Biochemist: The target is the NTF2 domain of human nuclear RNA export factor 3, and the binder is an 88-residue minibinder.

Target sequence: LVLQFLQQYYLIYDSGDRQGLLSAYHDEACFSLSIPFNPEDSAPSSFCKFFKDSRNIKILKDPYLRGELLKHTKLDIVDSLSALPKTQHDLSSFLVDMWYQTEWMLCFSVNGVFKEVEGQSQGSVLAFTRTFIATPGSSSSLCIVNDKLFV

Starting design: MLSVQVPLSEKELIEIAYKMAEKFAGGRIKSESYLDDGSFFLVFSYRGEQAFVFVKGSGISAELEDEEIMKEIMRETLIEVERKIRAQ

Co-folded model of the target and the binder:
Amino acid sequence: LVLQFLQQYYLIYDSGDRQGLLSAYHDEACFSLSIPFNPEDSAPSSFCKFFKDSRNIKILKDPYLRGELLKHTKLDIVDSLSALPKTQHDLSSFLVDMWYQTEWMLCFSVNGVFKEVEGQSQGSVLAFTRTFIATPGSSSSLCIVNDKLFV
Amino acid sequence: MLSVQVPLSEKELIEIAYKMAEKFAGGRIKSESYLDDGSFFLVFSYRGEQAFVFVKGSGISAELEDEEIMKEIMRETLIEVERKIRAQ
Repeated sequence: LVLQFLQQYYLIYDSGDRQGLLSAYHDEACFSLSIPFNPEDSAPSSFCKFFKDSRNIKILKDPYLRGELLKHTKLDIVDSLSALPKTQHDLSSFLVDMWYQTEWMLCFSVNGVFKEVEGQSQGSVLAFTRTFIATPGSSSSLCIVNDKLFV
Repeated sequence: MLSVQVPLSEKELIEIAYKMAEKFAGGRIKSESYLDDGSFFLVFSYRGEQAFVFVKGSGISAELEDEEIMKEIMRETLIEVERKIRAQ
């Protein structure tokens, strides 16, 4: 179930048109992006321009400010995802950790790599960690309620 | 942040938030308050980290820097959510 979900999710995510992900998200889902504290350390990437939108909790000690950087509603989430750099994920690199599972809720994390496919950083390979909390939907589908991306 | 929406009342979720402080910090709460948007939160220390637990409506969330600790707290939160759902 989770592997099928990841295959379908990243097929759309990497397609260049992320609007197809709208149906994957719960209406009241939550999304957050975290980028390392000092993105200037090594190779340039298209993600460094999103550092100001990062919820780096070592810097953001104020719970109110942390809440303002969260993306709510599936429309806002997909818009935010669409603004992120275009990618090609290496699904063979994925390591999945299912750390909580019931008949109505799946909590899993993915570690893997992807390649940037456009822009100044084209060809760069980045590691990521992504945590999903999802509910089973109709017929072998998952509905995302929480998406946390660390790049 | 790890966040879930569950079929429990805000009061029930606040009770769970306090249970998390009990389980992970012996009931020692560093801060607890309501934000301007009506969210409730509490803060406790666990293994050198400050953990935030937020509640608003039917949503409960955990946030701290260490991902594995955050998963541990959310896992225990979901166990308590399941118990309350079954008790209905």

How does this design sit on the target?

Structural biologist: Every structure and binding effect we discuss is computed, not measured. The binder's first strand lies against target Trp99, Met105, Thr131 and Ile133. Its second helix runs over target Trp99, Tyr100 and Trp104, with salt bridges to Asp97 and Lys148. Its later strands and an adjoining loop meet target Arg55, Ile57, Lys58, Pro63 and Arg66.

Biochemist: Is G59Y with R83K a gain-of-affinity pair?

Structural biologist: No, it reduces predicted affinity. Binder Gly59, in the fifth strand, has no steady target contact, while tyrosine hydrogen-bonds to target Glu28. Binder position 83, in the second helix, makes no lasting contact as either residue. These contacts don't explain the loss, and the start remains our working design.

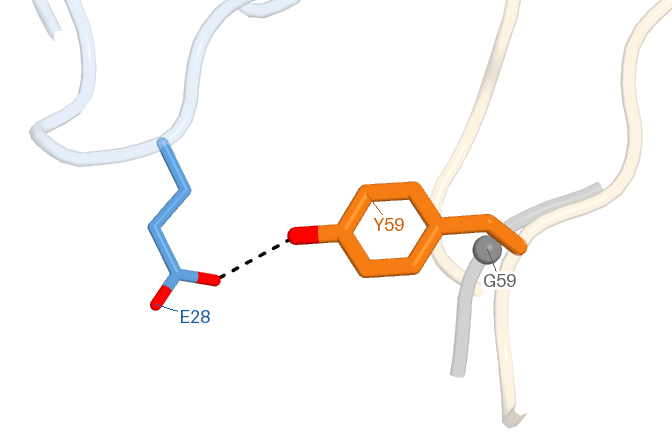
G59Y beside target Glu28, with the old side chain gray, the new one orange and the target blue. Throughout, dashed lines are the polar contacts of just the one model drawn; some don't hold up in repeat predictions, and the text doesn't count them.

Biochemist: Would F52E with M70E make the binder better?

Structural biologist: Probably, yes. Binder Phe52, in the fourth strand, rests against target Arg66, and binder Met70, in the second helix, against target Lys148. The glutamates turn both contacts into salt bridges, though binder Glu67 loses its own bridge to that lysine. Matching these positive charges plausibly helps, but neither mutation can take sole credit. Both enter the working design.

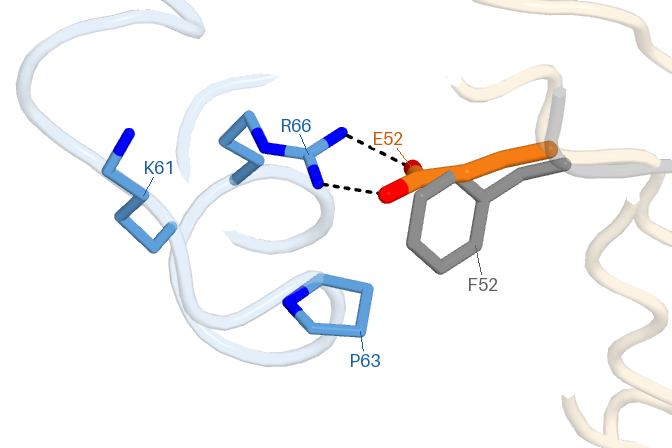
F52E with target Lys61, Pro63 and Arg66.

Biochemist: Does D36K with G59Y hurt binding?

Structural biologist: No, predicted binding is essentially unchanged. Binder loop residue 36 leans on target Tyr64 as either aspartate or lysine, and binder Tyr59 adds a hydrogen bond to the backbone of target Glu28. Neither mutation is kept from this mutant.

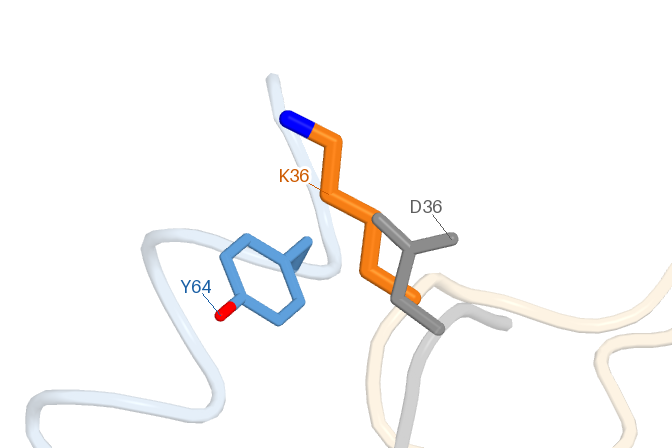
D36K beside target Tyr64.

Biochemist: Is the mutant with E65I and E82Y a weaker or stronger partner?

Structural biologist: Apparently neither, by prediction. In a binder loop, Ile65 gives up glutamate's salt bridge to target Lys58 and lies against Ile57 and Lys58. In the binder's second helix, Tyr82 swaps a hydrogen bond with target Tyr100 for one with Glu103 and touches Trp104. Gains and losses may cancel, and the working design stands.

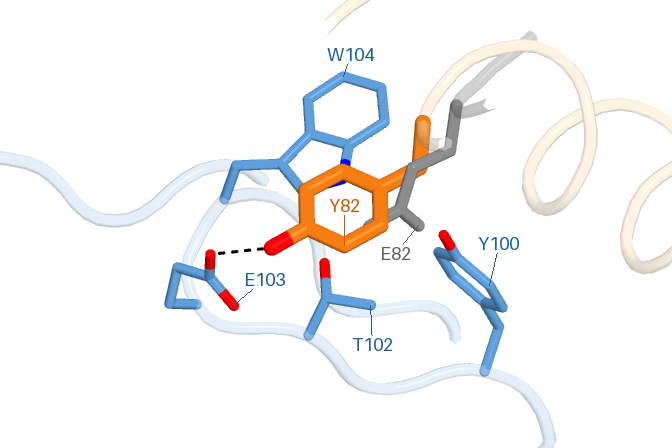
E82Y with target Tyr100, Thr102, Glu103 and Trp104.

Biochemist: Can D36K alone out-bind the working design?

Structural biologist: Yes, it is predicted to, and it is carried forward. Both side chains touch target Tyr64, so the contacts offer no explanation. Since D36K with G59Y only ties, the binder's Tyr59 seems to cancel this benefit despite its hydrogen bond.

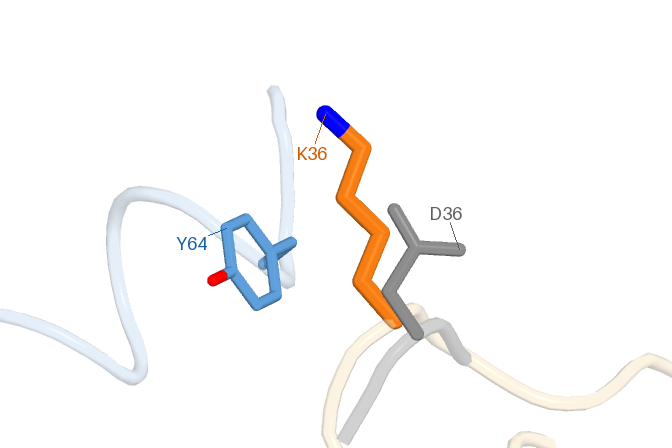
D36K beside target Tyr64.

Biochemist: Is E63D a gain-of-affinity mutation?

Structural biologist: No, computed affinity falls. Binder Glu63, in the fifth strand, forms salt bridges with target Arg55 and Arg66 and rests on Ile57. Aspartate, one methylene shorter, keeps both bridges but loses the isoleucine contact. That suggests reach matters as well as charge, and glutamate stays.

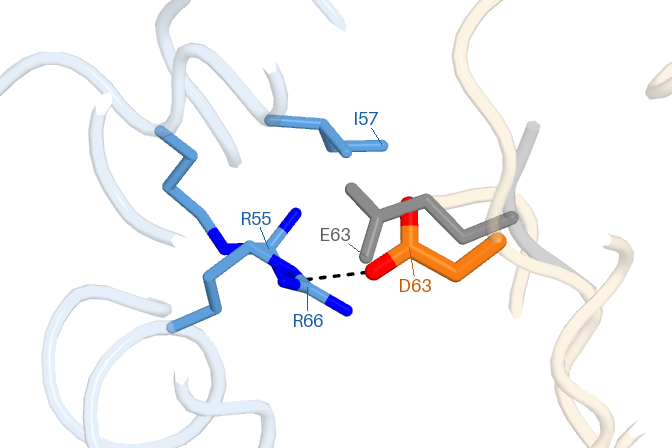
E63D with target Arg55, Ile57 and Arg66.

Biochemist: Would E63D with I79K make the binder better?

Structural biologist: Probably not; it looks far worse. Here binder Asp63 keeps only the bridge to target Arg55, losing Arg66 and Ile57. Binder position 79, in the second helix, merely grazes target Tyr100 either way. The lost bridge may deepen the drop, or the lysine may carry a cost the contacts don't show.

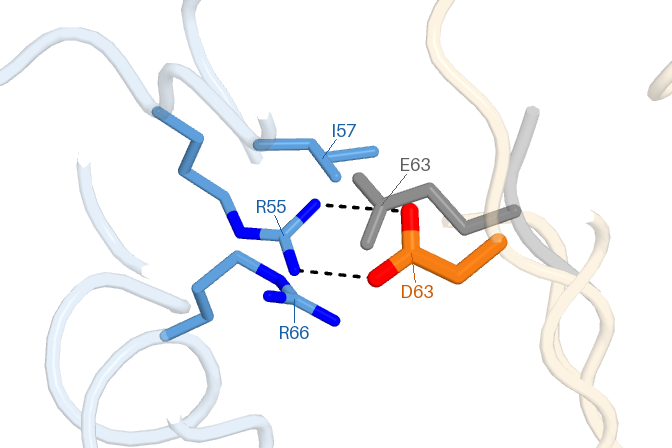
E63D with target Arg55, Ile57 and Arg66.

Biochemist: Does L2I with K71E hurt binding?

Structural biologist: Yes, it hurts predicted binding. In the binder's first strand, Ile2 keeps leucine's contacts with target Trp99 and Thr131 and adds Ile133. In its second helix, Glu71 still touches target Trp99 and hydrogen-bonds to Ser109, but lysine's salt bridge to target Asp97 becomes a meeting of two negative charges. Repulsion is the likelier cause, though the mutations aren't separated.

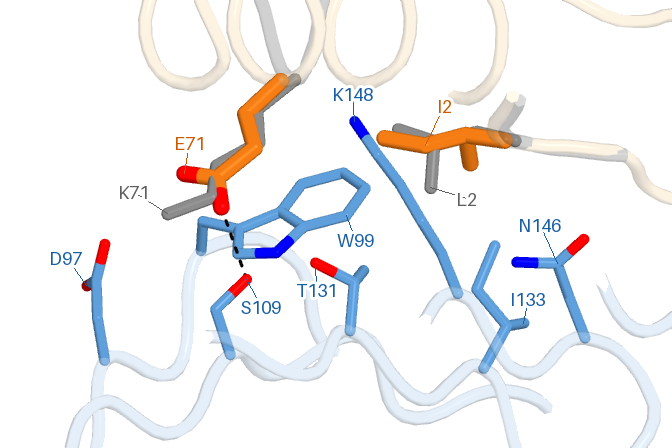
L2I and K71E with target residues including Asp97, Trp99, Ser109, Thr131 and Ile133.

Biochemist: Is the mutant with M1W and E67L a weaker or stronger partner?

Structural biologist: Neither, as modelled. At the binder's N-terminus, Trp1 stays on target Leu70 and adds Arg55, but loses a backbone hydrogen bond to Asn146. In the binder's second helix, Leu67 replaces glutamate's glancing contacts with packing against target Thr129 and Phe150. Losses elsewhere may offset this, and neither mutation is kept.

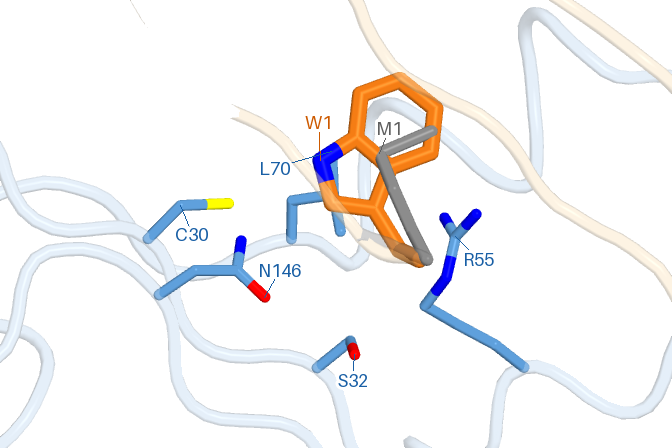
M1W with target Cys30, Ser32, Arg55, Leu70 and Asn146.

Biochemist: Can the E52D mutant out-bind the working design?

Structural biologist: No, it is predicted to fall short. Binder Asp52 still pairs with target Arg66, but binder Glu65 loses its salt bridge to target Lys58. Perhaps the shorter side chain holds the arginine only by shifting the nearby interface.

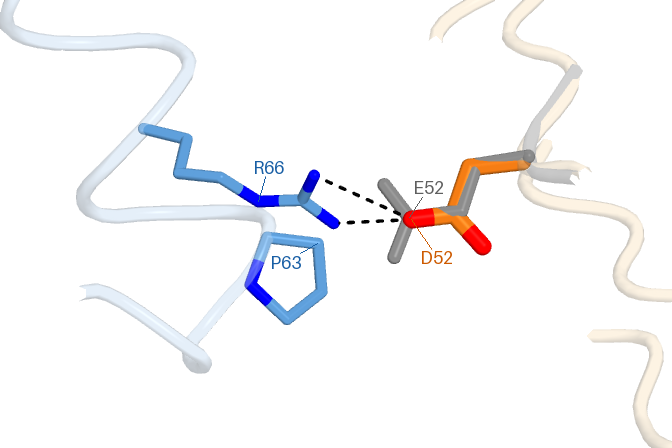
E52D with target Pro63 and Arg66.

Biochemist: Is F54Y with I79M a gain-of-affinity pair?

Structural biologist: No, predicted affinity is about the same. In the binder's fourth strand, Tyr54 keeps the ring's contact with target Pro63 and adds a hydrogen bond to Arg66. Binder Met79 settles against target Tyr100, which isoleucine only brushes. A new hydrogen bond often just replaces one to water, which may apply here. The working design is unchanged.

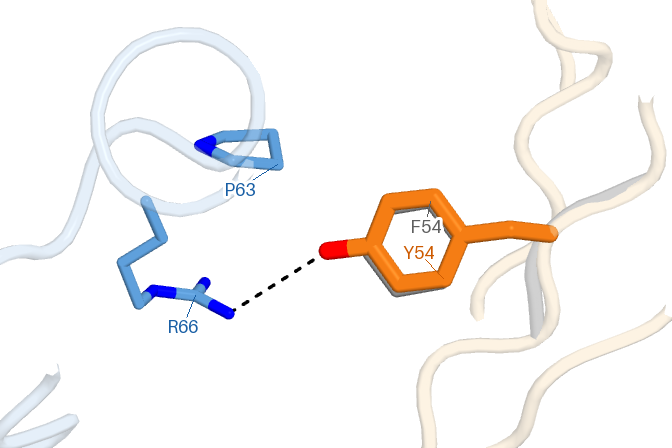
F54Y with target Pro63 and Arg66.

Biochemist: Would E82F make the binder better?

Structural biologist: Probably not; it looks unchanged. Binder Glu82 lies against target Trp104, and phenylalanine extends that to Tyr100 and Met105. A ring seems suited to this patch, but binder Val4 loses its contact with target Met105, so packing may simply be redistributed. Glutamate stays.

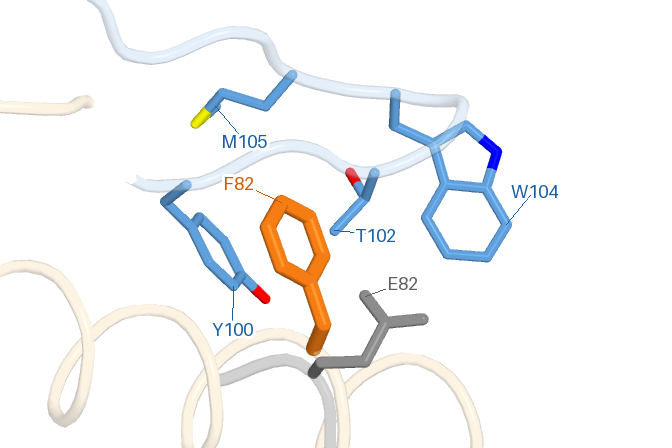
E82F with target Tyr100, Thr102, Trp104 and Met105.

Biochemist: Does E63Y with E68K hurt binding?

Structural biologist: Yes, predicted binding is far worse. Binder Tyr63 touches target Ile57 and Arg66 but forfeits both salt bridges. In the binder's second helix, Lys68 removes a negative charge near target Asp97 without finding a steady partner. The lost bridges are the likelier cause, although E68K could contribute. Alongside E63D, this suggests binder position 63 needs both charge and length.

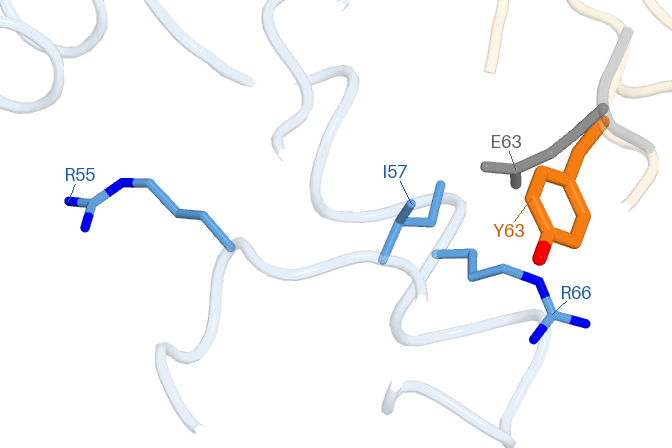
E63Y with target Arg55, Ile57 and Arg66.

Biochemist: Is the V81H mutant a weaker or stronger partner?

Structural biologist: Weaker, the prediction suggests. Binder Val81, in the second helix, skims target Trp104, and histidine only skims Trp104 and Tyr100. Elsewhere, binder Ser3, Glu63 and Arg75 lose their packing against target Cys30, Ile57 and Tyr100, respectively. The larger, polar ring may disturb the fit, but its own contacts explain little.

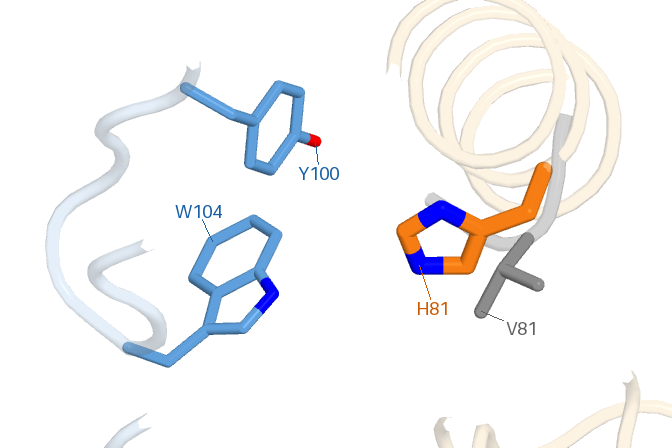
V81H with target Tyr100 and Trp104.

Biochemist: Can the mutant with E70D and K71Q out-bind the working design?

Structural biologist: No, its computed binding falls short. Binder Asp70 keeps the bridge to target Lys148. Binder Gln71 keeps its contacts with target Trp99 and Ser109 but, being neutral, loses the bridge to Asp97. Both mutants that replace binder Lys71 fare worse, which points to its charge, though each carries a second mutation.

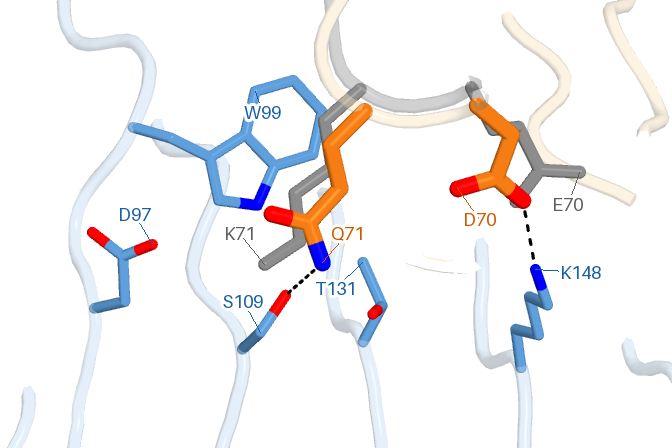
K71Q and E70D with target Asp97, Trp99, Ser109, Thr131 and Lys148.

Biochemist: Is F41L a gain-of-affinity mutation?

Structural biologist: No, predicted affinity holds level. In the binder's third strand, leucine sits against target Pro63 as phenylalanine does, so this contact apparently needs no aromatic ring. The working design stays as it is.

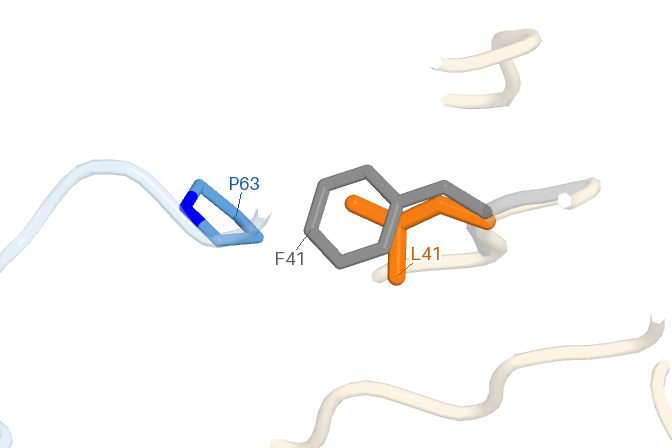
F41L beside target Pro63.

Biochemist: Would F41L with L64V make the binder better?

Structural biologist: Probably, yes, though only slightly, and both are kept. Binder Leu41 again meets target Pro63, while binder loop residue 64 has only faint contact with target Ile57 and Lys148, as leucine or valine. Since F41L alone ties, the edge may come from L64V or the combination; the contacts don't show how.

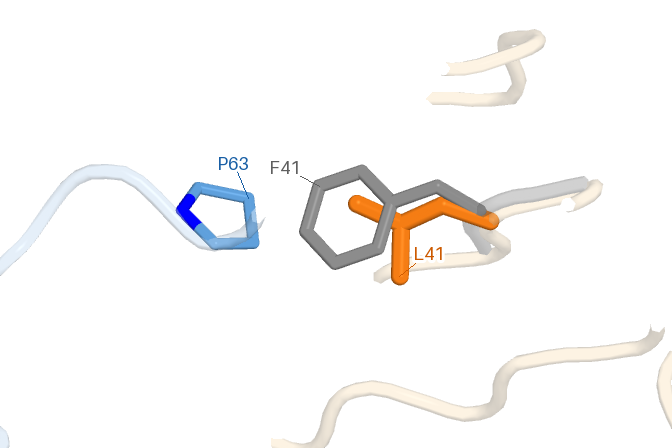
F41L beside target Pro63.

Biochemist: Which design is best overall?

Structural biologist: This one, carrying D36K, F41L, F52E, L64V and M70E. It is predicted to be far better than the start, and its interface is modelled with confidence.

Final design: MLSVQVPLSEKELIEIAYKMAEKFAGGRIKSESYLKDGSFLLVFSYRGEQAEVFVKGSGISAEVEDEEIEKEIMRETLIEVERKIRAQ

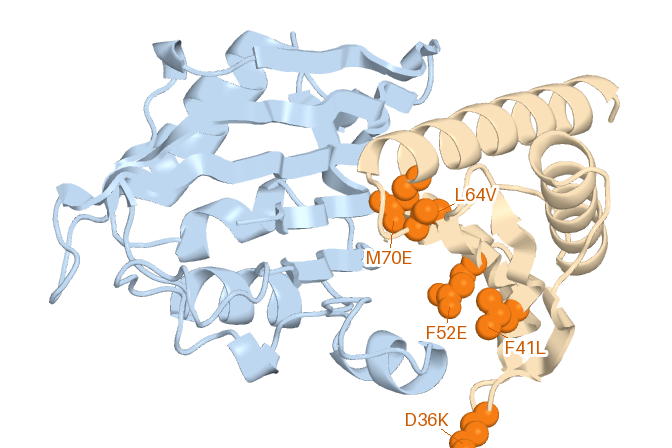
The whole final complex, with the target pale blue, the binder pale orange and the side chains that differ from the start as orange spheres.

Biochemist: What does this target want from a binder?

Structural biologist: The predictions favor matched charges around a nonpolar patch. They favor binder glutamates at 52 and 63 for target Arg66 and Arg55, glutamate at 70 for target Lys148, and lysine at 71 for target Asp97, though the evidence for the last two comes from paired mutations. Lysine is also preferred to aspartate at binder position 36, for unclear reasons.

In the final model, binder Leu2, Val4, Met74 and Leu78 cover the patch formed by target Trp99, Tyr100, Met105 and Ile133, while binder Leu41 and Phe54 rest on target Pro63. Extra packing or hydrogen bonds bring no reliable gain. In the binder, the predictions argue against shortening Glu52 or Glu63, placing tyrosine at 59 or histidine at 81, and probably against removing the negative charge at 63 or the positive charge at 71.